Designing a minibinder against a Hyphomicrobiales DNA-binding protein

The starting design is a helical minibinder of 93 residues, set against a DNA-binding protein from Hyphomicrobiales, or possibly one domain of it. All structures here are models, so every effect on binding is a prediction rather than a measurement.

Target: MNTSPNAYTVDAFCDAYGIRRNLAYDEIKAGRLSIRKAGRRTIIRKIDADAWLDNLPVGNKEPAPAEEA

Starting design: SEIDHMLEIVKDIVSEPKPSLHNIEIIAAIAEDLKADLEKKPDTREPYRILKKMEKYALKIAEKLKKGEDGYGPYVEEVEKYRDKLKKALKNQ

Predicted starting complex, target first:
Amino acid sequence: MNTSPNAYTVDAFCDAYGIRRNLAYDEIKAGRLSIRKAGRRTIIRKIDADAWLDNLPVGNKEPAPAEEA
Amino acid sequence: SEIDHMLEIVKDIVSEPKPSLHNIEIIAAIAEDLKADLEKKPDTREPYRILKKMEKYALKIAEKLKKGEDGYGPYVEEVEKYRDKLKKALKNQ
């Protein structure tokens, strides 16, 4: 039985990689986070999610807290 | 809010002089996420209906772009209209 995901919905990606959906969509629009389409569904492959993670800058400072309404 | 920002992304895309297929597909992805959110809440039939309209017209734009066809301008106006309506409807929740 398969227990490891090879792909994510945008929401599942956000949960797994620790970011909010609005940042994910910003990254998708900028082209830094690659997506695939399965029919109408948007899929983020694990390999693309990991590549995105690997390309993030090394952090020595916390950003300002993200705002939620 | 997170949803406000996602709707600002939609606004930015429909304001482009010639939106790309990639950017239109982002609108469709945002619509799919928001549909899932609304399905978890009671009494969201009106915003859900508005959201489906926004998605419908985004998909019509995508079809035109895939075929290399013009004539999607009115659909872009519909996406913007329903995005604005959705923003208002969600504020009233």

The binder's first two helices lie against a target helix bearing Arg21, Tyr25, Ile28 and Lys29. Binder Met6, Ile9, Ala29 and Ile30 gather around Tyr25, while Glu2 and Asp37 form salt bridges with Arg21. The second helix also reaches the target's strands at Lys37 and Thr42, and the third meets its loop residue Arg40. Each variant is built on, and compared with, the best design so far, called the working design.

1. Does D33E+D37Y bring stronger binding than the starting design? Prediction: No, binding weakens greatly. In the binder's second helix, Asp33 hydrogen-bonds to and rests against target Tyr25, while Asp37 pairs with target Arg21. The variant has no reliable placement on the target. Glutamate may overreach and tyrosine gives up the charge, but either change could be responsible.

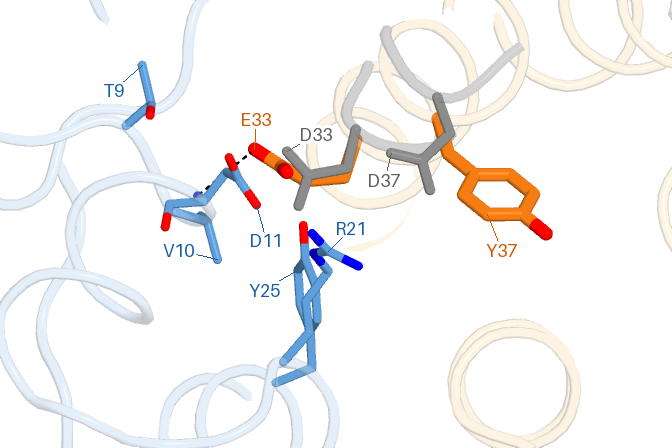
D33E+D37Y near target Arg21 and Tyr25, with old side chains gray, new ones orange and target residues blue. In every panel, a dashed line is a polar contact in that particular model; the description keeps to bonds found in a majority of the models.

2. Is complex formation favoured or disfavoured by H5Y+Y82Q? Prediction: Strongly disfavoured. Binder His5, in the first helix, lies against target Asn22 and Asp26 and hydrogen-bonds to the latter. Tyr82, in the fourth, has no lasting target contact. The variant's docking is uncertain; tyrosine may be too long to replace His5, or losing Tyr82 may unsettle the fold.

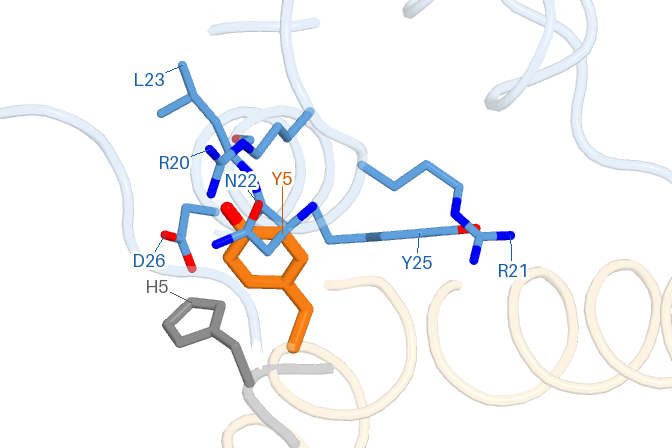
H5Y near target Asn22 and Asp26, with the variant laid onto the earlier design's pose.

3. True or false: I30N+L59Q would boost affinity for the target. Prediction: False; affinity drops sharply. Binder Ile30 touches target Tyr25, and Leu59, in the third helix, leans on target Arg40. No dependable complex emerges. Both changes turn a hydrocarbon into a polar amide, which is probably costly to bury.

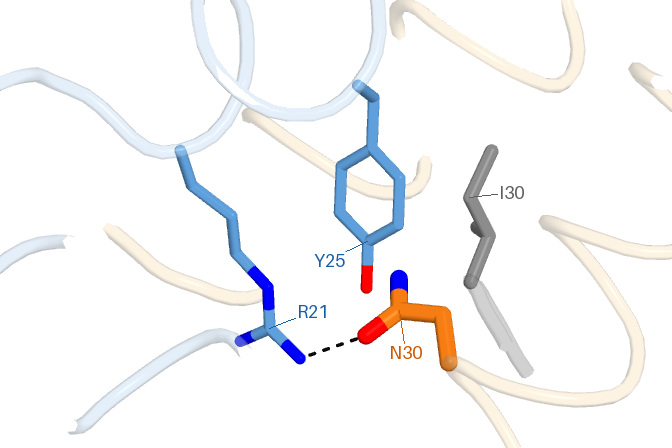
I30N near target Arg21 and Tyr25.

4. Does binding survive I3V+E25N intact? Prediction: Yes, and it improves. Binder position 3 makes no lasting target contact with either side chain, and Asn25 lies against target Lys37 as Glu25 did. Elsewhere, binder Glu32 and Asp33 gain salt bridges to target Arg41 and Arg21 respectively, while Ala29 stops packing against Tyr25. A small reseating may explain the gain, though neither change can be credited alone. This becomes the working design.

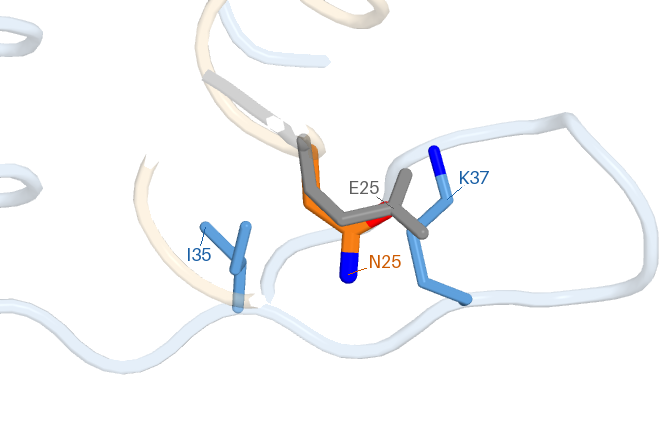
E25N near target Ile35 and Lys37.

5. If the I13Q+I26M variant were built, would it beat the working design at binding? Prediction: Probably not; it would fall far short. Binder Ile13 and Ile26 both press on target Lys29, and Ile26 also meets Ile28. The model cannot place the variant with confidence. Lysine's stem is hydrocarbon, and compact isoleucines may cover it better than a polar glutamine and a flexible methionine.

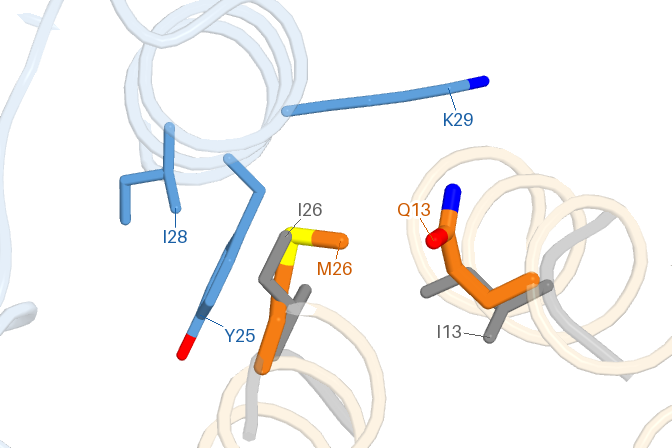
I13Q+I26M near target Tyr25, Ile28 and Lys29.

6. What verdict would you give E2D+N25A? Prediction: Unfavourable; binding goes down. Binder Asp2 keeps the packing and salt bridge with target Arg21 but loses Glu2's hydrogen bond to its backbone. Ala25 only grazes target Ile35 and Lys37, whereas Asn25 rested on Lys37. Binder Glu16 and His22 gain polar contacts with target Lys29, apparently too little to offset the shortened side chains.

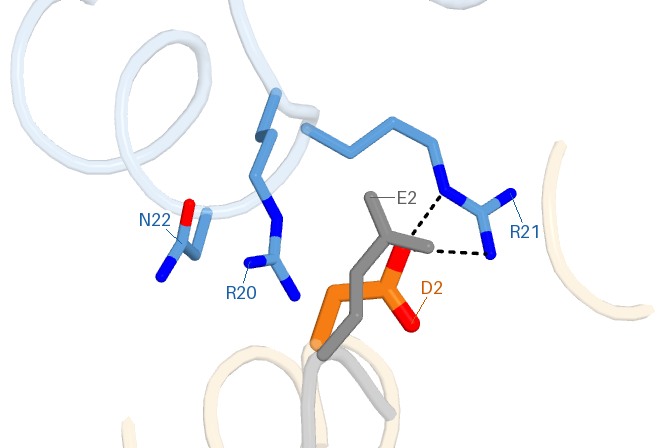
E2D near target Arg20, Arg21 and Asn22.

7. Does N23Y+A29V bring stronger binding than the working design? Prediction: No, binding is much weaker. In the binder's second helix, Asn23 just brushes target Lys29, while Ala29 sits against Thr42 and makes a backbone hydrogen bond to Tyr25. No convincing binding arrangement remains. Valine may crowd that close approach, although the new tyrosine could also contribute.

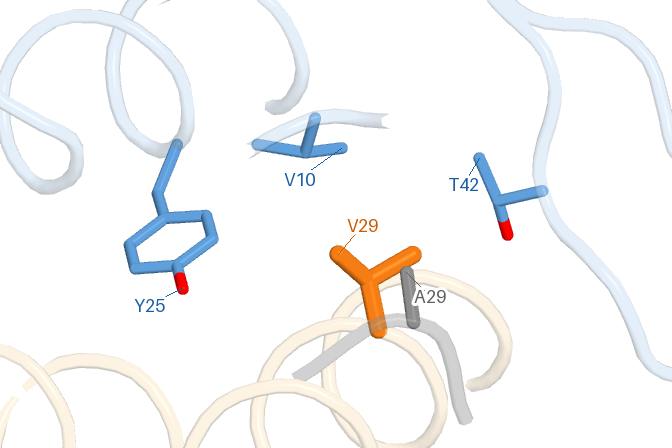
A29V near target Val10, Tyr25 and Thr42.

8. Is complex formation favoured or disfavoured by E16Y? Prediction: Heavily disfavoured. This binder loop position hardly reaches target Lys29 with either side chain. Binder Asp12 gains a salt bridge to Lys29, but Ile13 loses its packing there, and Glu32 loses its hold on target Arg41 and the Thr42 backbone. The local contact explains little; the change seems to shift the wider interface.

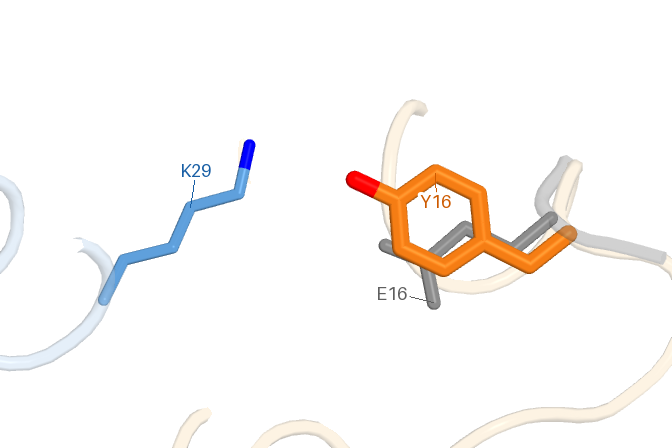
E16Y near target Lys29.

9. True or false: E2R+E16R would boost affinity. Prediction: False; affinity falls steeply. Binder Glu2 pairs with target Arg21, and Glu16 lies near target Lys29. With arginines there, the binder finds no clear seat. Both changes put positive charge beside positive charge, so repulsion is the likely reason.

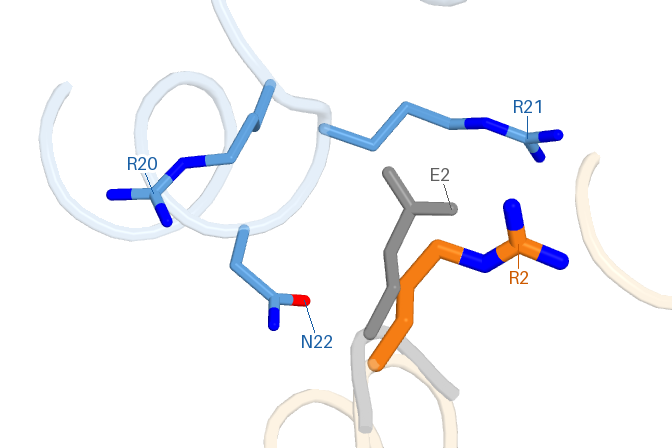
E2R near target Arg20, Arg21 and Asn22.

10. Does binding survive M6L intact? Prediction: No, it weakens. Binder Met6, in the first helix, spans target Arg21 and Tyr25, whereas leucine reaches only Tyr25. Binder Ile26 and Ala29 gain contact with that ring, but Arg21 loses its backbone hydrogen bond with Glu2 and its salt bridge with Asp33. Methionine's long, neutral chain may help hold the arginine in place.

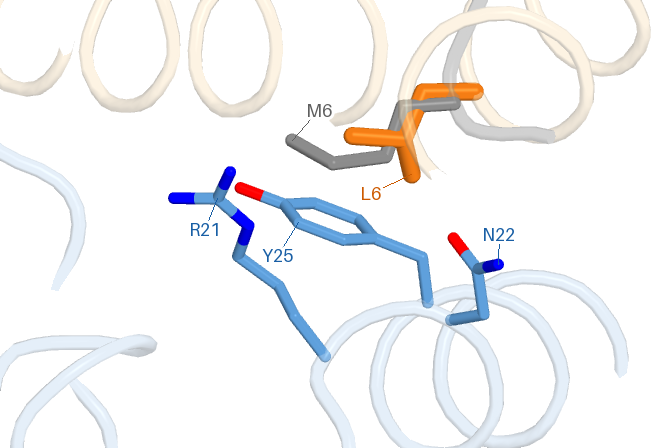
M6L near target Arg21 and Tyr25.

11. Supposing the A28W variant were made, would it outdo the working design? Prediction: Probably not; it would trail by a wide margin. Binder Ala28, in the second helix, scarcely meets target Lys37, and tryptophan does lie against it. Binder Glu16 also gains a salt bridge to Lys29, and Ala29 regains packing with Tyr25. However, binder Asp33 loses its salt bridge to Arg21 and Leu59 leaves Arg40, suggesting that the bulky ring displaces its surroundings.

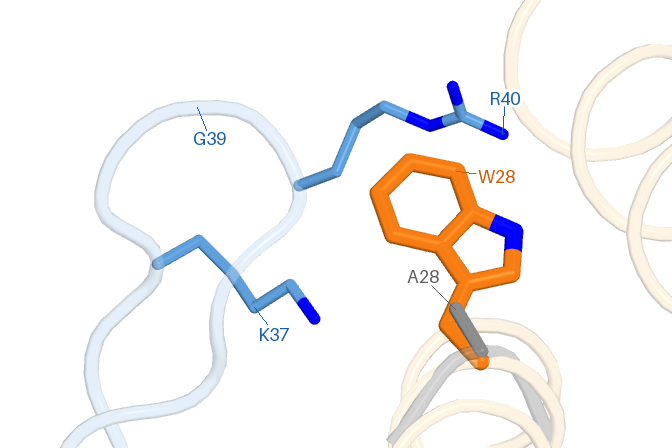
A28W near target Lys37 and Arg40.

12. What verdict would you give E2D+L59F? Prediction: Favourable; binding goes up. Binder Asp2 again keeps the salt bridge to target Arg21 without the backbone hydrogen bond. Phe59 rests on target Arg40 as leucine did, and an aromatic face can suit arginine's flat, charged end. That is a plausible source of the gain, but L59F is not tested alone. Both changes enter the working design.

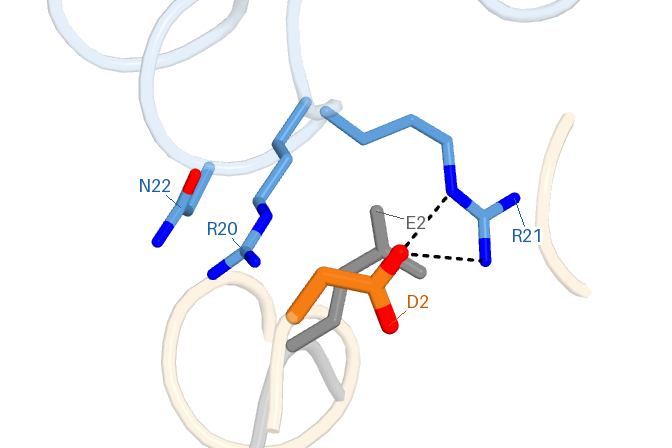
E2D near target Arg20, Arg21 and Asn22.

13. Does N25A+E32N bring stronger binding than the working design? Prediction: No, binding weakens severely. Binder Asn25 touches target Lys37, while Glu32 lies along Arg41 and hydrogen-bonds to the Thr42 backbone. The variant's position is unresolved. Shortening both side chains and removing a negative charge probably loosens the second helix from these basic strands.

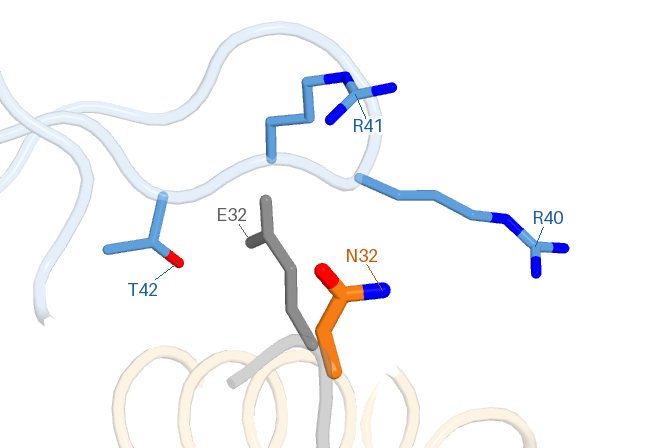
E32N near target Arg40, Arg41 and Thr42.

14. Is complex formation favoured or disfavoured by N23V+D33S? Prediction: Disfavoured, by a lot. Binder Asn23 is only marginally in touch with target Lys29, but Asp33 links target Arg21 and Tyr25 through a salt bridge and a hydrogen bond. No trustworthy docking is found. Serine is shorter and uncharged, making it the likelier cause, though valine also suits helices poorly.

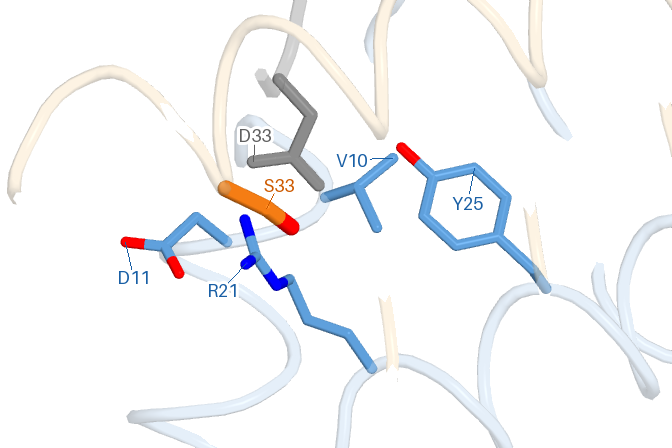
D33S near target Arg21 and Tyr25, with the variant laid onto the earlier design's pose.

15. True or false: I9M+I26D would boost affinity. Prediction: False; affinity goes far down. Binder Ile9 sits against target Tyr25, and Ile26 against target Ile28 and Lys29. The modelled complex becomes unreliable. Although aspartate might seem a match for lysine, here it probably buries a charge in a greasy patch. Methionine's share is unknown.

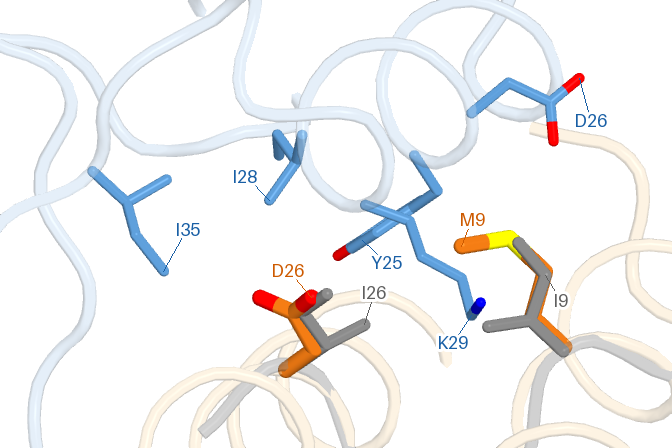
I9M+I26D near target Tyr25, Ile28 and Lys29, with the variant laid onto the earlier design's pose.

16. Does binding survive A28E intact? Prediction: Yes, and it strengthens. Where binder Ala28 only skimmed target Lys37, glutamate forms a salt bridge with it, and no other contact is lost. Compared with tryptophan at this position, a slender, oppositely charged chain seems to reach the lysine without disturbing its neighbours. A28E joins the working design.

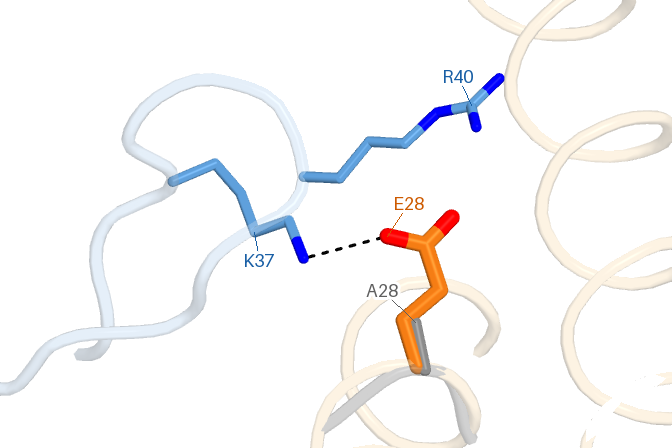
A28E near target Lys37 and Arg40.

17. If the I30F variant were built, would it beat the working design? Prediction: Probably not; it would fall well short. Binder Phe30 contacts target Tyr25 just as Ile30 does. Yet binder Asp33 trades its salt bridge with Arg21 for simple packing, and Ile13 comes away from Lys29. The larger ring seems to wedge the interface out of register.

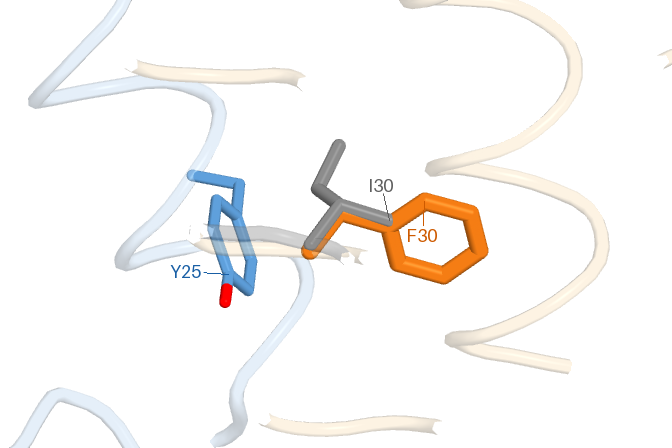
I30F near target Tyr25.

18. What verdict would you give M6R? Prediction: Unfavourable; binding declines. Binder Arg6 keeps methionine's contact with target Tyr25 but brings a positive charge close to target Arg21. Binder Asp2 gains a salt bridge to Arg20 and a backbone hydrogen bond to Asn22, and Asp33 gains packing with Arg21, yet repulsion seems to outweigh these. Like leucine, arginine lacks methionine's packing on Arg21.

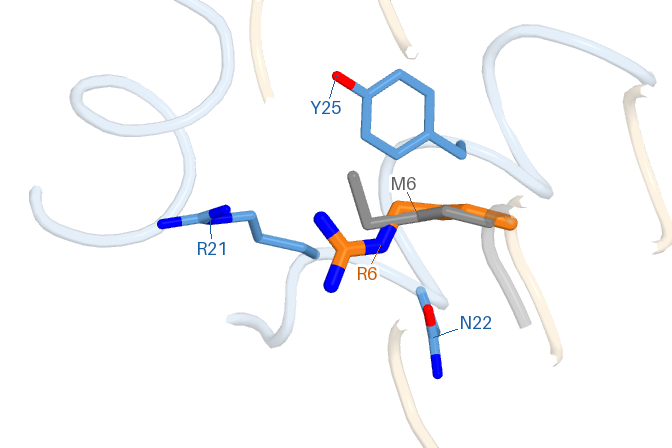
M6R near target Arg21 and Tyr25.

19. Does I26L bring stronger binding than the working design? Prediction: No, binding weakens. Binder Leu26 retains isoleucine's contacts with target Ile28 and Lys29 and adds one with Tyr25. The contacts do not explain the loss; isoleucine's branching may simply fit better.

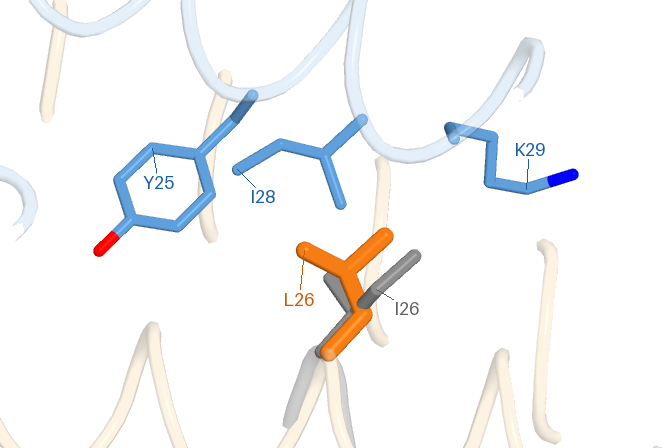
I26L near target Tyr25, Ile28 and Lys29.

The best design overall is variant 16, carrying E2D+I3V+E25N+A28E+L59F. It is predicted to bind far better than the starting design, and its interface is modelled with confidence.

Final design: SDVDHMLEIVKDIVSEPKPSLHNINIIEAIAEDLKADLEKKPDTREPYRILKKMEKYAFKIAEKLKKGEDGYGPYVEEVEKYRDKLKKALKNQ

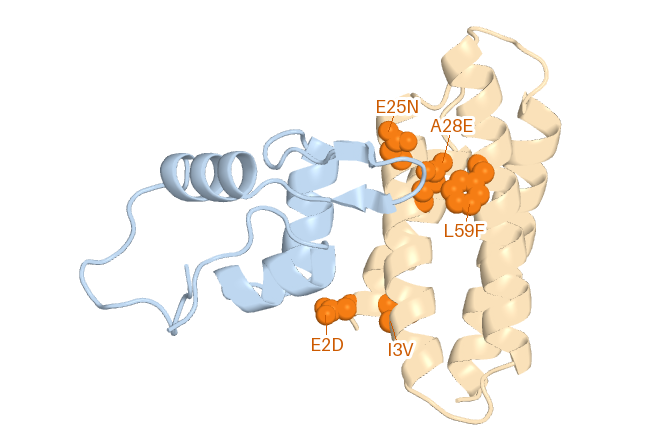
The final complex, with the target pale blue, the binder pale orange and side chains that differ from the start as orange spheres.

What does this target want from a binder? The predictions favour a closely fitted hydrophobic centre: binder Met6, Ile9 and Ile30 around target Tyr25, Ile13 and Ile26 against Lys29, and a small Ala29 beside Thr42. Around it they favour acids facing a basic surface, with binder Asp33 and Asp37 paired to Arg21, Asp2 alongside, Glu28 paired to Lys37, and Glu32 reaching the Thr42 backbone. The final model also keeps binder His5 hydrogen-bonded to target Asp26, His22 to the Ile28 backbone, Asn25 against Lys37 and Phe59 on Arg40. Support is most direct for Met6, Glu16, Ile26, Glu28 and Ile30, the positions changed singly.

The predictions weigh against positive charge near target Arg21 or Lys29, polar side chains in the hydrophobic centre, and aromatic rings at binder positions 16, 28 and 30. Even conservative swaps at 6 and 26 are expected to cost affinity, and an added contact is a poor guide when existing ones are lost with it.